Redesigning a minibinder against FdtC

The target is FdtC from Enterobacterales: MLKLVEYDRTFLDLSMKWLSDPEIASLVMVPSFTKVQQECFFNSLPTRENYYIKGLIYNGYPIGAAGIKNIYKEKGEYWGYIGEKQFWGKGIGKDIIRLIINNAKILGLTSLYLNVHRDNERAQKLYEKYGFIRMSVRGSVILMERSI

The starting binder is: MAEETPEVRELRRLWRRFLELLERYKRGESFTPEEEEVFDFFYYEGYWFDERTGELVQDPFPPF

Predicted structure:
């Protein structure tokens, strides 16, 4: 069972581990970062309005993070990842999307958008199943959007 | 009354330009190389400019 929880220091420490893995870092396109930069990011969260982040708990295990970023004019960008690879391929992605869509409604957003690589047909089909529509293509990336 | 530094003033200008580019990005519009540079810095490199404090924060979860 997947739950969204507060993104606290436990998740900050785990994200340092997860995003240090080259396979995960390449998938989420994370630039090089330091512990100081991560601390600055973490300390910015209580007062910032353009970024919403939650920790992911699956069957009691911390497994990743998800949220909504670039919140501006009541629209936001969905993002999320599973940092614990043993939980990949278990269909958890649909639960993450569903929960974040519900939180977007609570936040009062009118739409969510996301980017997906054109070669990632599995993710594209998943997002279409949850109401995202292809809006445009920029290079190898497809922008998809759904109304809230 | 302390005035913001020229560096902070320039970052504020670029951040506001990024917000305009973000709206154009959502519409699928093309960018010039100069616009790409601004967009890359805030969107792909993940820098957020806090307009209230003048501070620059790098987010660990840029778009994918």
């Amino acid at each position: 069972m997947l739950k969204l929880v507060e993104y606290d220091r436990t998740f900050l420490d785990l994200s340092m581990k997860w995003l240090s893995d080259p396979e995960i870092a390449s998938l989420v396109m994370v630039p090089s970062f330091t512990k100081v930069q991560q601390e600055c990011f973490f300390n910015s969260l209580p007062t910032r309005e353009n970024y919403y982040i939650k920790g992911l708990i699956y069957n009691g295990y911390p497994i990743g993070a998800a949220g909504i970023k670039n919140i501006y004019k009541e629209k936001g960008e969905y993002w999320g990842y599973i940092g614990e690879k043993q939980f990949w391929g278990k269909g958890i992605g649909k639960d993450i999307i569903r929960l974040i869509i519900n939180n977007a409604k609570i936040l009062g957003l009118t739409s969510l958008y996301l980017n997906v690589h054109r070669d990632n047909e599995r993710a594209q089909k998943l997002y279409e199943k949850y109401g995202f529509i292809r809006m445009s293509v920029r290079g190898s990336v497809i922008l998809m959007e759904r109304s809230i | 009354m302390a005035e913001e530094t020229p560096e902070v003033r320039e970052l504020r200008r670029l951040w506001r330009r990024f917000l305009e580019l973000l709206e154009r990005y959502k519409r699928g519009e093309s960018f010039t190389p100069e616009e790409e540079e601004v967009f890359d810095f805030f969107y792909y490199e993940g820098y957020w400019f806090d307009e209230r404090t003048g501070e620059l924060v790098q987010d660990p979860f840029p778009p994918f």

All structures and changes in binding described here are computed, not measured.

1. The first step is P60G/P63A. Binder Pro60 rests against target Gln38 and Phe41, while Pro63 only grazes target Lys69, Glu77 and Asn115. Applied to this binder, the pair is predicted to be detrimental to binding, so the starting design remains the incumbent, the best so far. The variant cannot be placed reliably on the target. Proline restricts the backbone, so removing two may leave this loop too flexible.

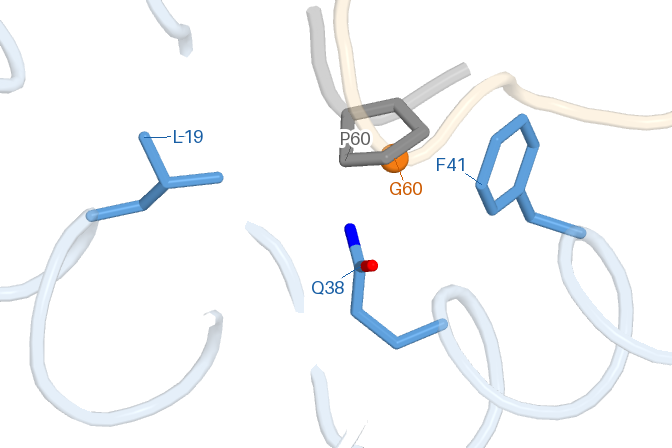
P60G beside target Leu19, Gln38 and Phe41, with the old side chain in gray, the new in orange and target residues in blue. In every panel, a dashed line is a polar contact in that particular model; a bond that most other predictions lack is treated as absent in the text.

2. Next comes K26Y/V57D. Lys26, in the binder's first helix, lies against target Tyr113, and Val57, in its second strand, against target Phe41. The double substitution is expected to leave affinity about the same, and the incumbent stays. Tyr26 hydrogen-bonds to target Glu77 and contacts Tyr113 and Leu143, but Asp57 gives up Phe41, and binder Trp48 and Phe61 lose some contacts. A gain at one site may cancel a loss at the other.

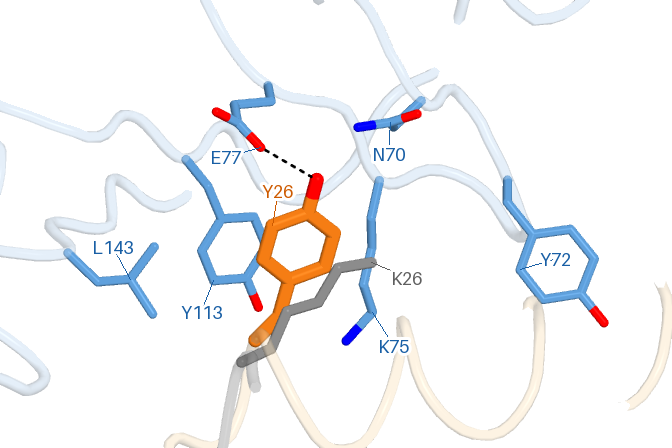
K26Y among target Glu77, Tyr113 and Leu143.

3. G28T/V57N changes binder Gly28, a loop residue that brushes target Ser136 and Arg138, along with the valine on target Phe41. Introducing both is predicted to lower binding, and neither is kept. No trustworthy bound structure emerges. Polar asparagine may suit the Phe41 ring less well than valine, though its effect cannot be separated from threonine's.

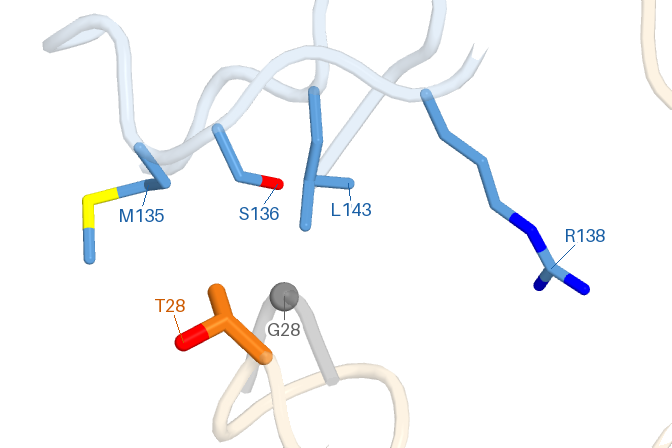
G28T near target Met135, Ser136 and Arg138.

4. G28V/P63N replaces two lightly engaged binder residues, Gly28 near target Ser136 and Arg138, and Pro63 near target Lys69. The pair merits a look because it improves predicted binding, and it becomes the incumbent. Val28 makes a backbone hydrogen bond to Arg138, and Asn63 hydrogen-bonds to Lys69, although binder Phe61 loses its own bond to that lysine. Either new polar contact could account for the gain.

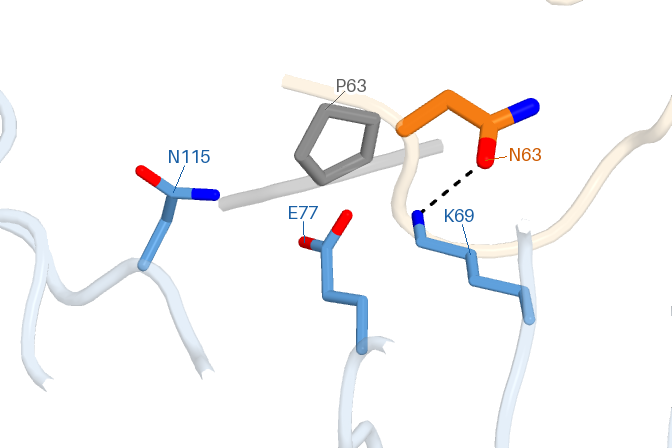
P63N with target Lys69, Glu77 and Asn115.

5. In F18M/P60S, the binder residues replaced are Phe18, which scarcely reaches target Asn70, and Pro60, now nestled against target Phe33, Gln38 and Phe41. The variant's computed affinity comes out far behind the incumbent's. Met18 is just as peripheral, while Ser60 hydrogen-bonds to Gln38 and keeps Phe41 but loses Phe33. A hydrogen bond may be poor compensation for proline's rigid, nonpolar ring, although Met18 could also contribute.

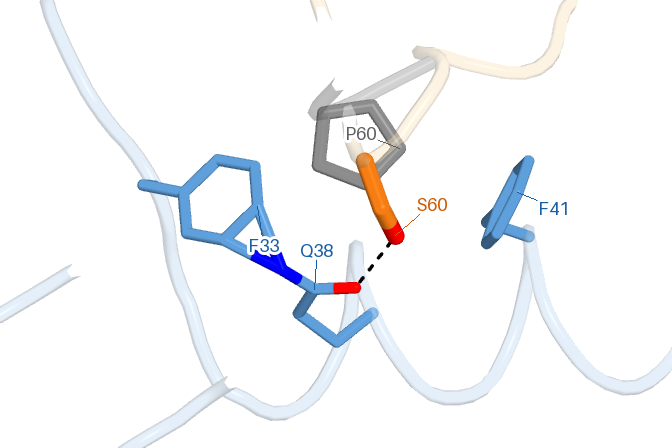
P60S facing target Phe33, Gln38 and Phe41.

6. L19F/D59W alters binder Leu19, which leans on target Tyr72, and Asp59, which contacts target Phe41 and Tyr51 and forms a salt bridge with Arg48. With these substitutions, the design is predicted to rank far below the incumbent. Its position on the target is uncertain. Tryptophan cannot replace aspartate's charge and needs much more room, which offers one plausible explanation.

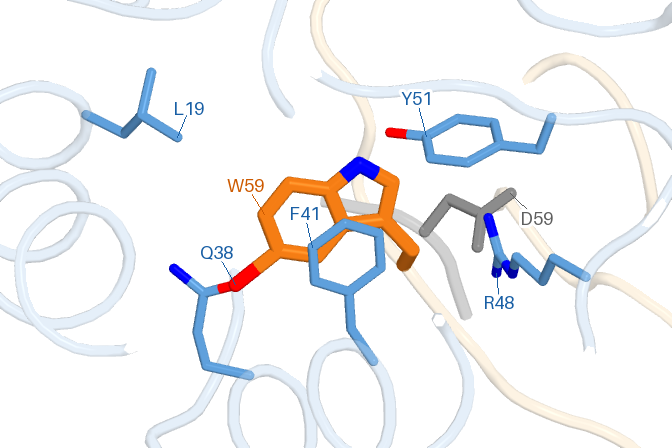
D59W beside target Phe41, Arg48 and Tyr51.

7. Y25I/F31K follows. Binder Tyr25 hydrogen-bonds to target Asn115 and lies against Arg138 and Leu143, whereas binder Phe31 only skims Arg138. Applied to the incumbent, the pair is predicted to be strongly detrimental to binding. There is no dependable complex to inspect. Isoleucine cannot supply tyrosine's hydrogen bond, and lysine may be repelled by Arg138, so both are suspects.

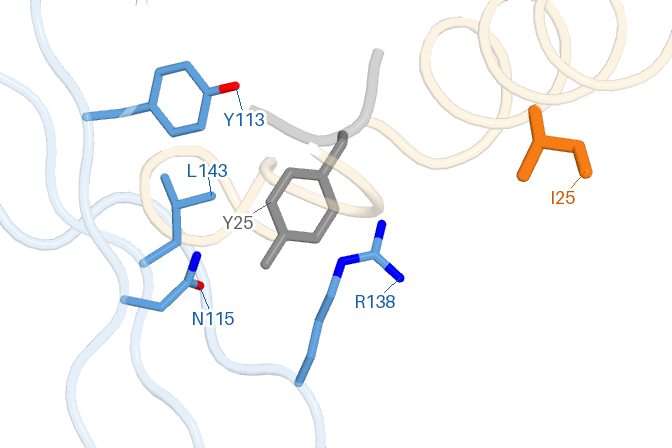
Y25I, with the variant laid onto the earlier design's pose, near target Asn115, Arg138 and Leu143.

8. W15Y/F18P changes two residues in the binder's first helix, Trp15 and Phe18, which make only glancing contact with target Asn50 and Asn70, respectively. The double substitution is expected to compromise affinity severely. How the variant would sit is unresolved. Proline lacks the backbone amide hydrogen that a helix relies on, so the damage may lie in the binder's own fold.

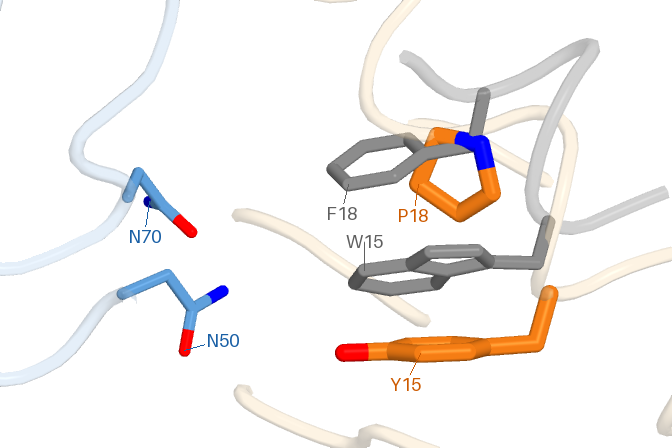
W15Y/F18P with target Asn50 and Asn70.

9. F31V acts alone on binder Phe31, at the fringe of target Arg138. Introducing it is predicted to lower binding, so phenylalanine stays. Val31 has no lasting contact with the target, and among other shifts, binder Tyr25 slips off Arg138. The larger ring may help position its neighbors despite doing little at the interface itself.

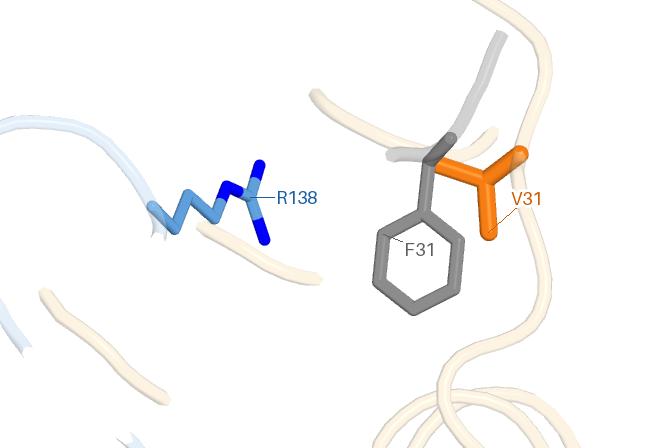
F31V near target Arg138.

10. P60V/N63E exchanges binder Pro60, seated on target Phe33, Gln38 and Phe41, and Asn63, hydrogen-bonded to target Lys69. The pair is instructive because it impairs modelled binding relative to the incumbent. Val60 retains only Phe41, Glu63 trades the Lys69 bond for contact with target Met29, and binder Phe61 loses target Ser15 and Phe41. The loop seems to fit less closely, and either substitution could be responsible.

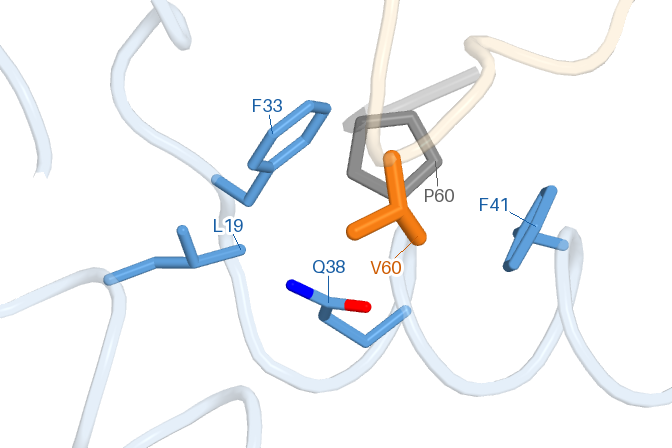
P60V against target Phe33, Gln38 and Phe41.

11. Y25F/D59W changes the binder tyrosine that bonds to target Asn115 and the aspartate that pairs with target Arg48. Set against the incumbent, the variant's predicted affinity falls far behind. Its contacts cannot be assigned with confidence. Both variants carrying Trp59 fare badly, which casts suspicion on it, but the missing tyrosine hydroxyl may matter too.

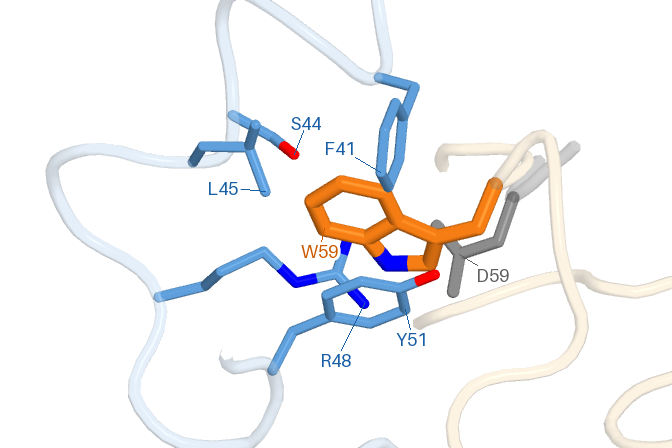
D59W, with the variant superimposed on the earlier design's pose, among target Phe41, Arg48 and Tyr51.

12. In K26W/E29D, the outgoing binder Lys26 touches target Tyr113 and sits near the likewise positive Lys75, while binder Glu29 makes a backbone hydrogen bond to target Arg138. With this pair, the binder is expected to rank alongside the incumbent, which is retained. Trp26 spreads over target Lys75, Met135, Leu143 and Glu145, and binder Glu23 gains a salt bridge to target Lys73. However, Asp29 lacks the Arg138 bond and binder Pro60 loses target Phe33, so the changes may balance.

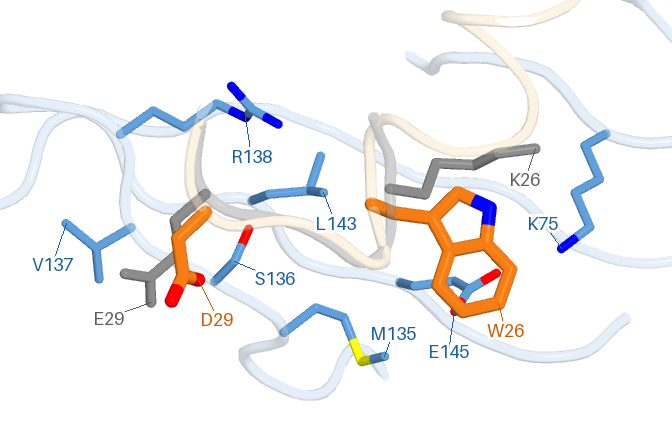
K26W/E29D with target Lys75, Met135, Arg138 and Leu143.

13. K26Y now comes alone, replacing the same binder lysine beside target Tyr113 and Lys75. Applied to this binder, it is predicted to benefit binding, and it joins G28V/P63N in the incumbent. Tyr26 hydrogen-bonds to target Glu77 and rests on Tyr113 and Leu143. Binder Glu23 again pairs with target Lys73, and binder Val28 reaches target Met135. Tyrosine probably helps by removing charge repulsion while offering both a ring and a hydroxyl. This suggests that V57D masked a benefit in step 2, although the surrounding sequence differed.

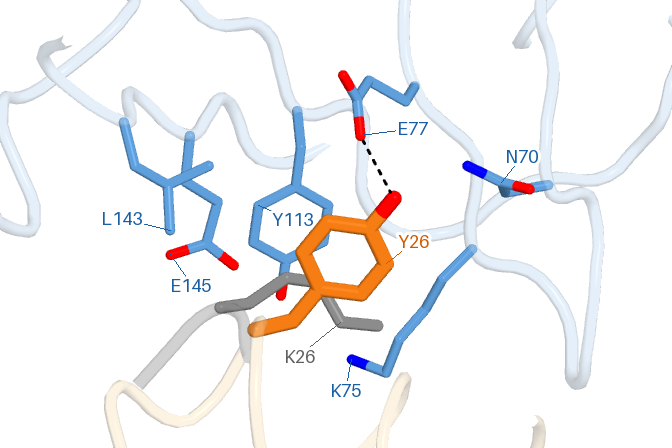
K26Y beside target Lys75, Glu77, Tyr113 and Leu143.

14. F61H/F64L alters the binder's tail. Phe61 sits among target Tyr7, Ser15, Leu19, Phe41, Ile53, Trp79 and Tyr81, and Phe64 touches target Asn115 and Val141. The double substitution boosts computed affinity and is carried forward. His61 keeps Tyr7, Phe41, Ile53 and Trp79, while Leu64 keeps both partners and adds target Met29. Leucine may fit that patch better, but position 61 loses contacts, so the structure does not fully explain the gain.

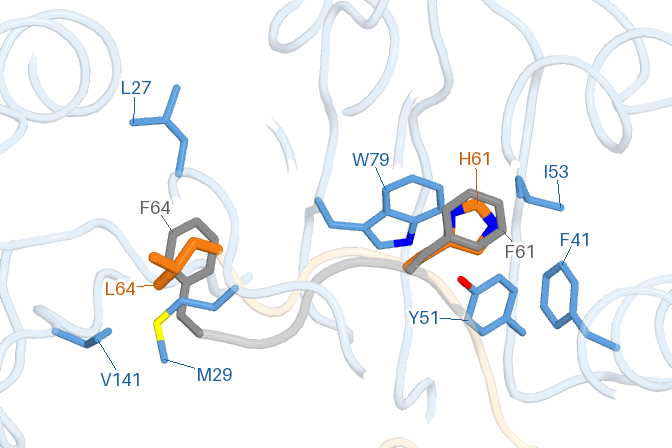
F61H/F64L among target Met29, Phe41, Ile53, Trp79 and Val141.

15. L22I/Y43W replaces binder Leu22, which contacts target Asn70, and Tyr43, which hydrogen-bonds from the binder's second helix to target Glu77 and Asn115. Introducing the pair is expected to lower binding, and the incumbent stands. Ile22 hardly reaches Asn70. Trp43 still bonds to Glu77 but merely touches Asn115, and binder Tyr26 loses its Glu77 bond and its contact with target Leu143. Contacts gained elsewhere apparently fail to make up for this disturbed network.

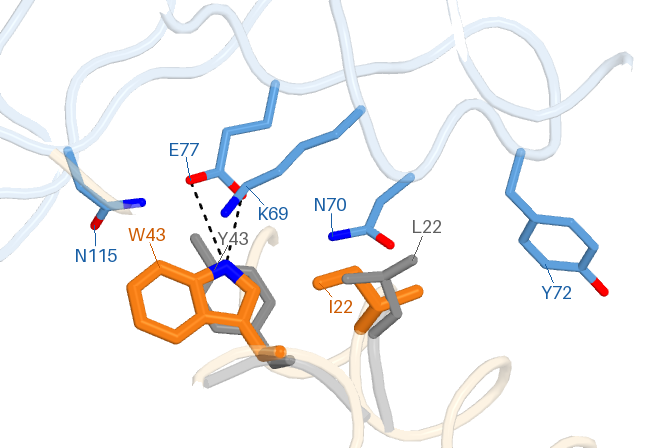
L22I/Y43W with target Asn70, Tyr72, Glu77 and Asn115.

16. P60Y changes only the binder proline lying against target Phe33, Gln38 and Phe41. It deserves attention because it impairs predicted binding, so proline is kept. Tyr60 holds all those partners, adds target Leu12, Ser15 and Leu19, and hydrogen-bonds to the Ser15 backbone. These richer contacts do not explain the loss. As with glycine, serine and valine here, the missing ingredient may be proline's constraint on the loop.

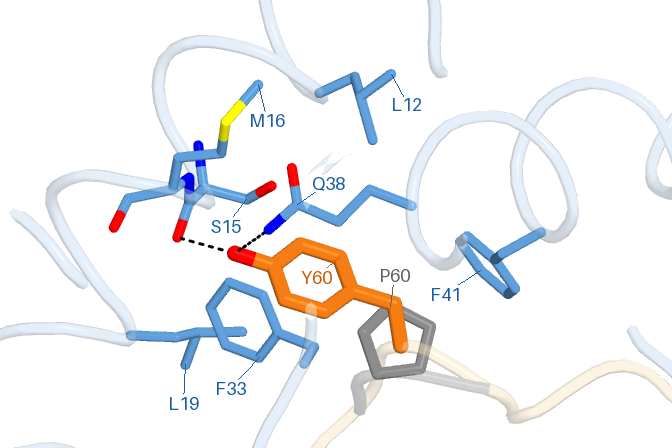
P60Y among target Leu12, Ser15, Leu19, Phe33, Gln38 and Phe41.

The best design overall carries K26Y/G28V/F61H/P63N/F64L. It has a confidently modelled interface and is predicted to bind far better than the start.

Its sequence is: MAEETPEVRELRRLWRRFLELLERYYRVESFTPEEEEVFDFFYYEGYWFDERTGELVQDPHPNL

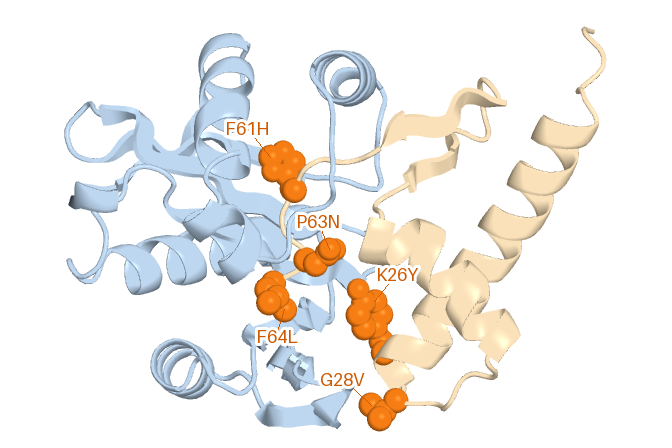
The whole final complex, with the target in pale blue, the binder in pale orange and side chains that differ from the start as orange spheres.

Against FdtC, the predictions favor a binder that engages two patches. At the first, binder tyrosines 25, 26 and 43 supply hydroxyls for target Glu77 and Asn115, and rings for a surface that includes Tyr113, Arg138 and Leu143. Nearby, binder Leu19 and Leu22 cover target Tyr72 and Asn70, acidic Glu23 meets target Lys73, and small, nonpolar Val28 meets target Met135.

At the second, they favor nonpolar binder Val57 against target Phe41, acidic Asp59 opposite target Arg48, and proline at binder position 60. The rest of the tail does best with histidine at 61 in the target's aromatic pocket, asparagine at 63 for target Lys69 and leucine at 64 for target Met29 and Val141, though none of these three is tested alone.

The predictions disfavor replacing binder Pro60, even with a residue that touches more of the target, and shrinking Phe31 to valine. Paired substitutions also warn against proline in the first helix, tryptophan in place of Asp59, and giving up the hydroxyl of Tyr25 or Tyr43.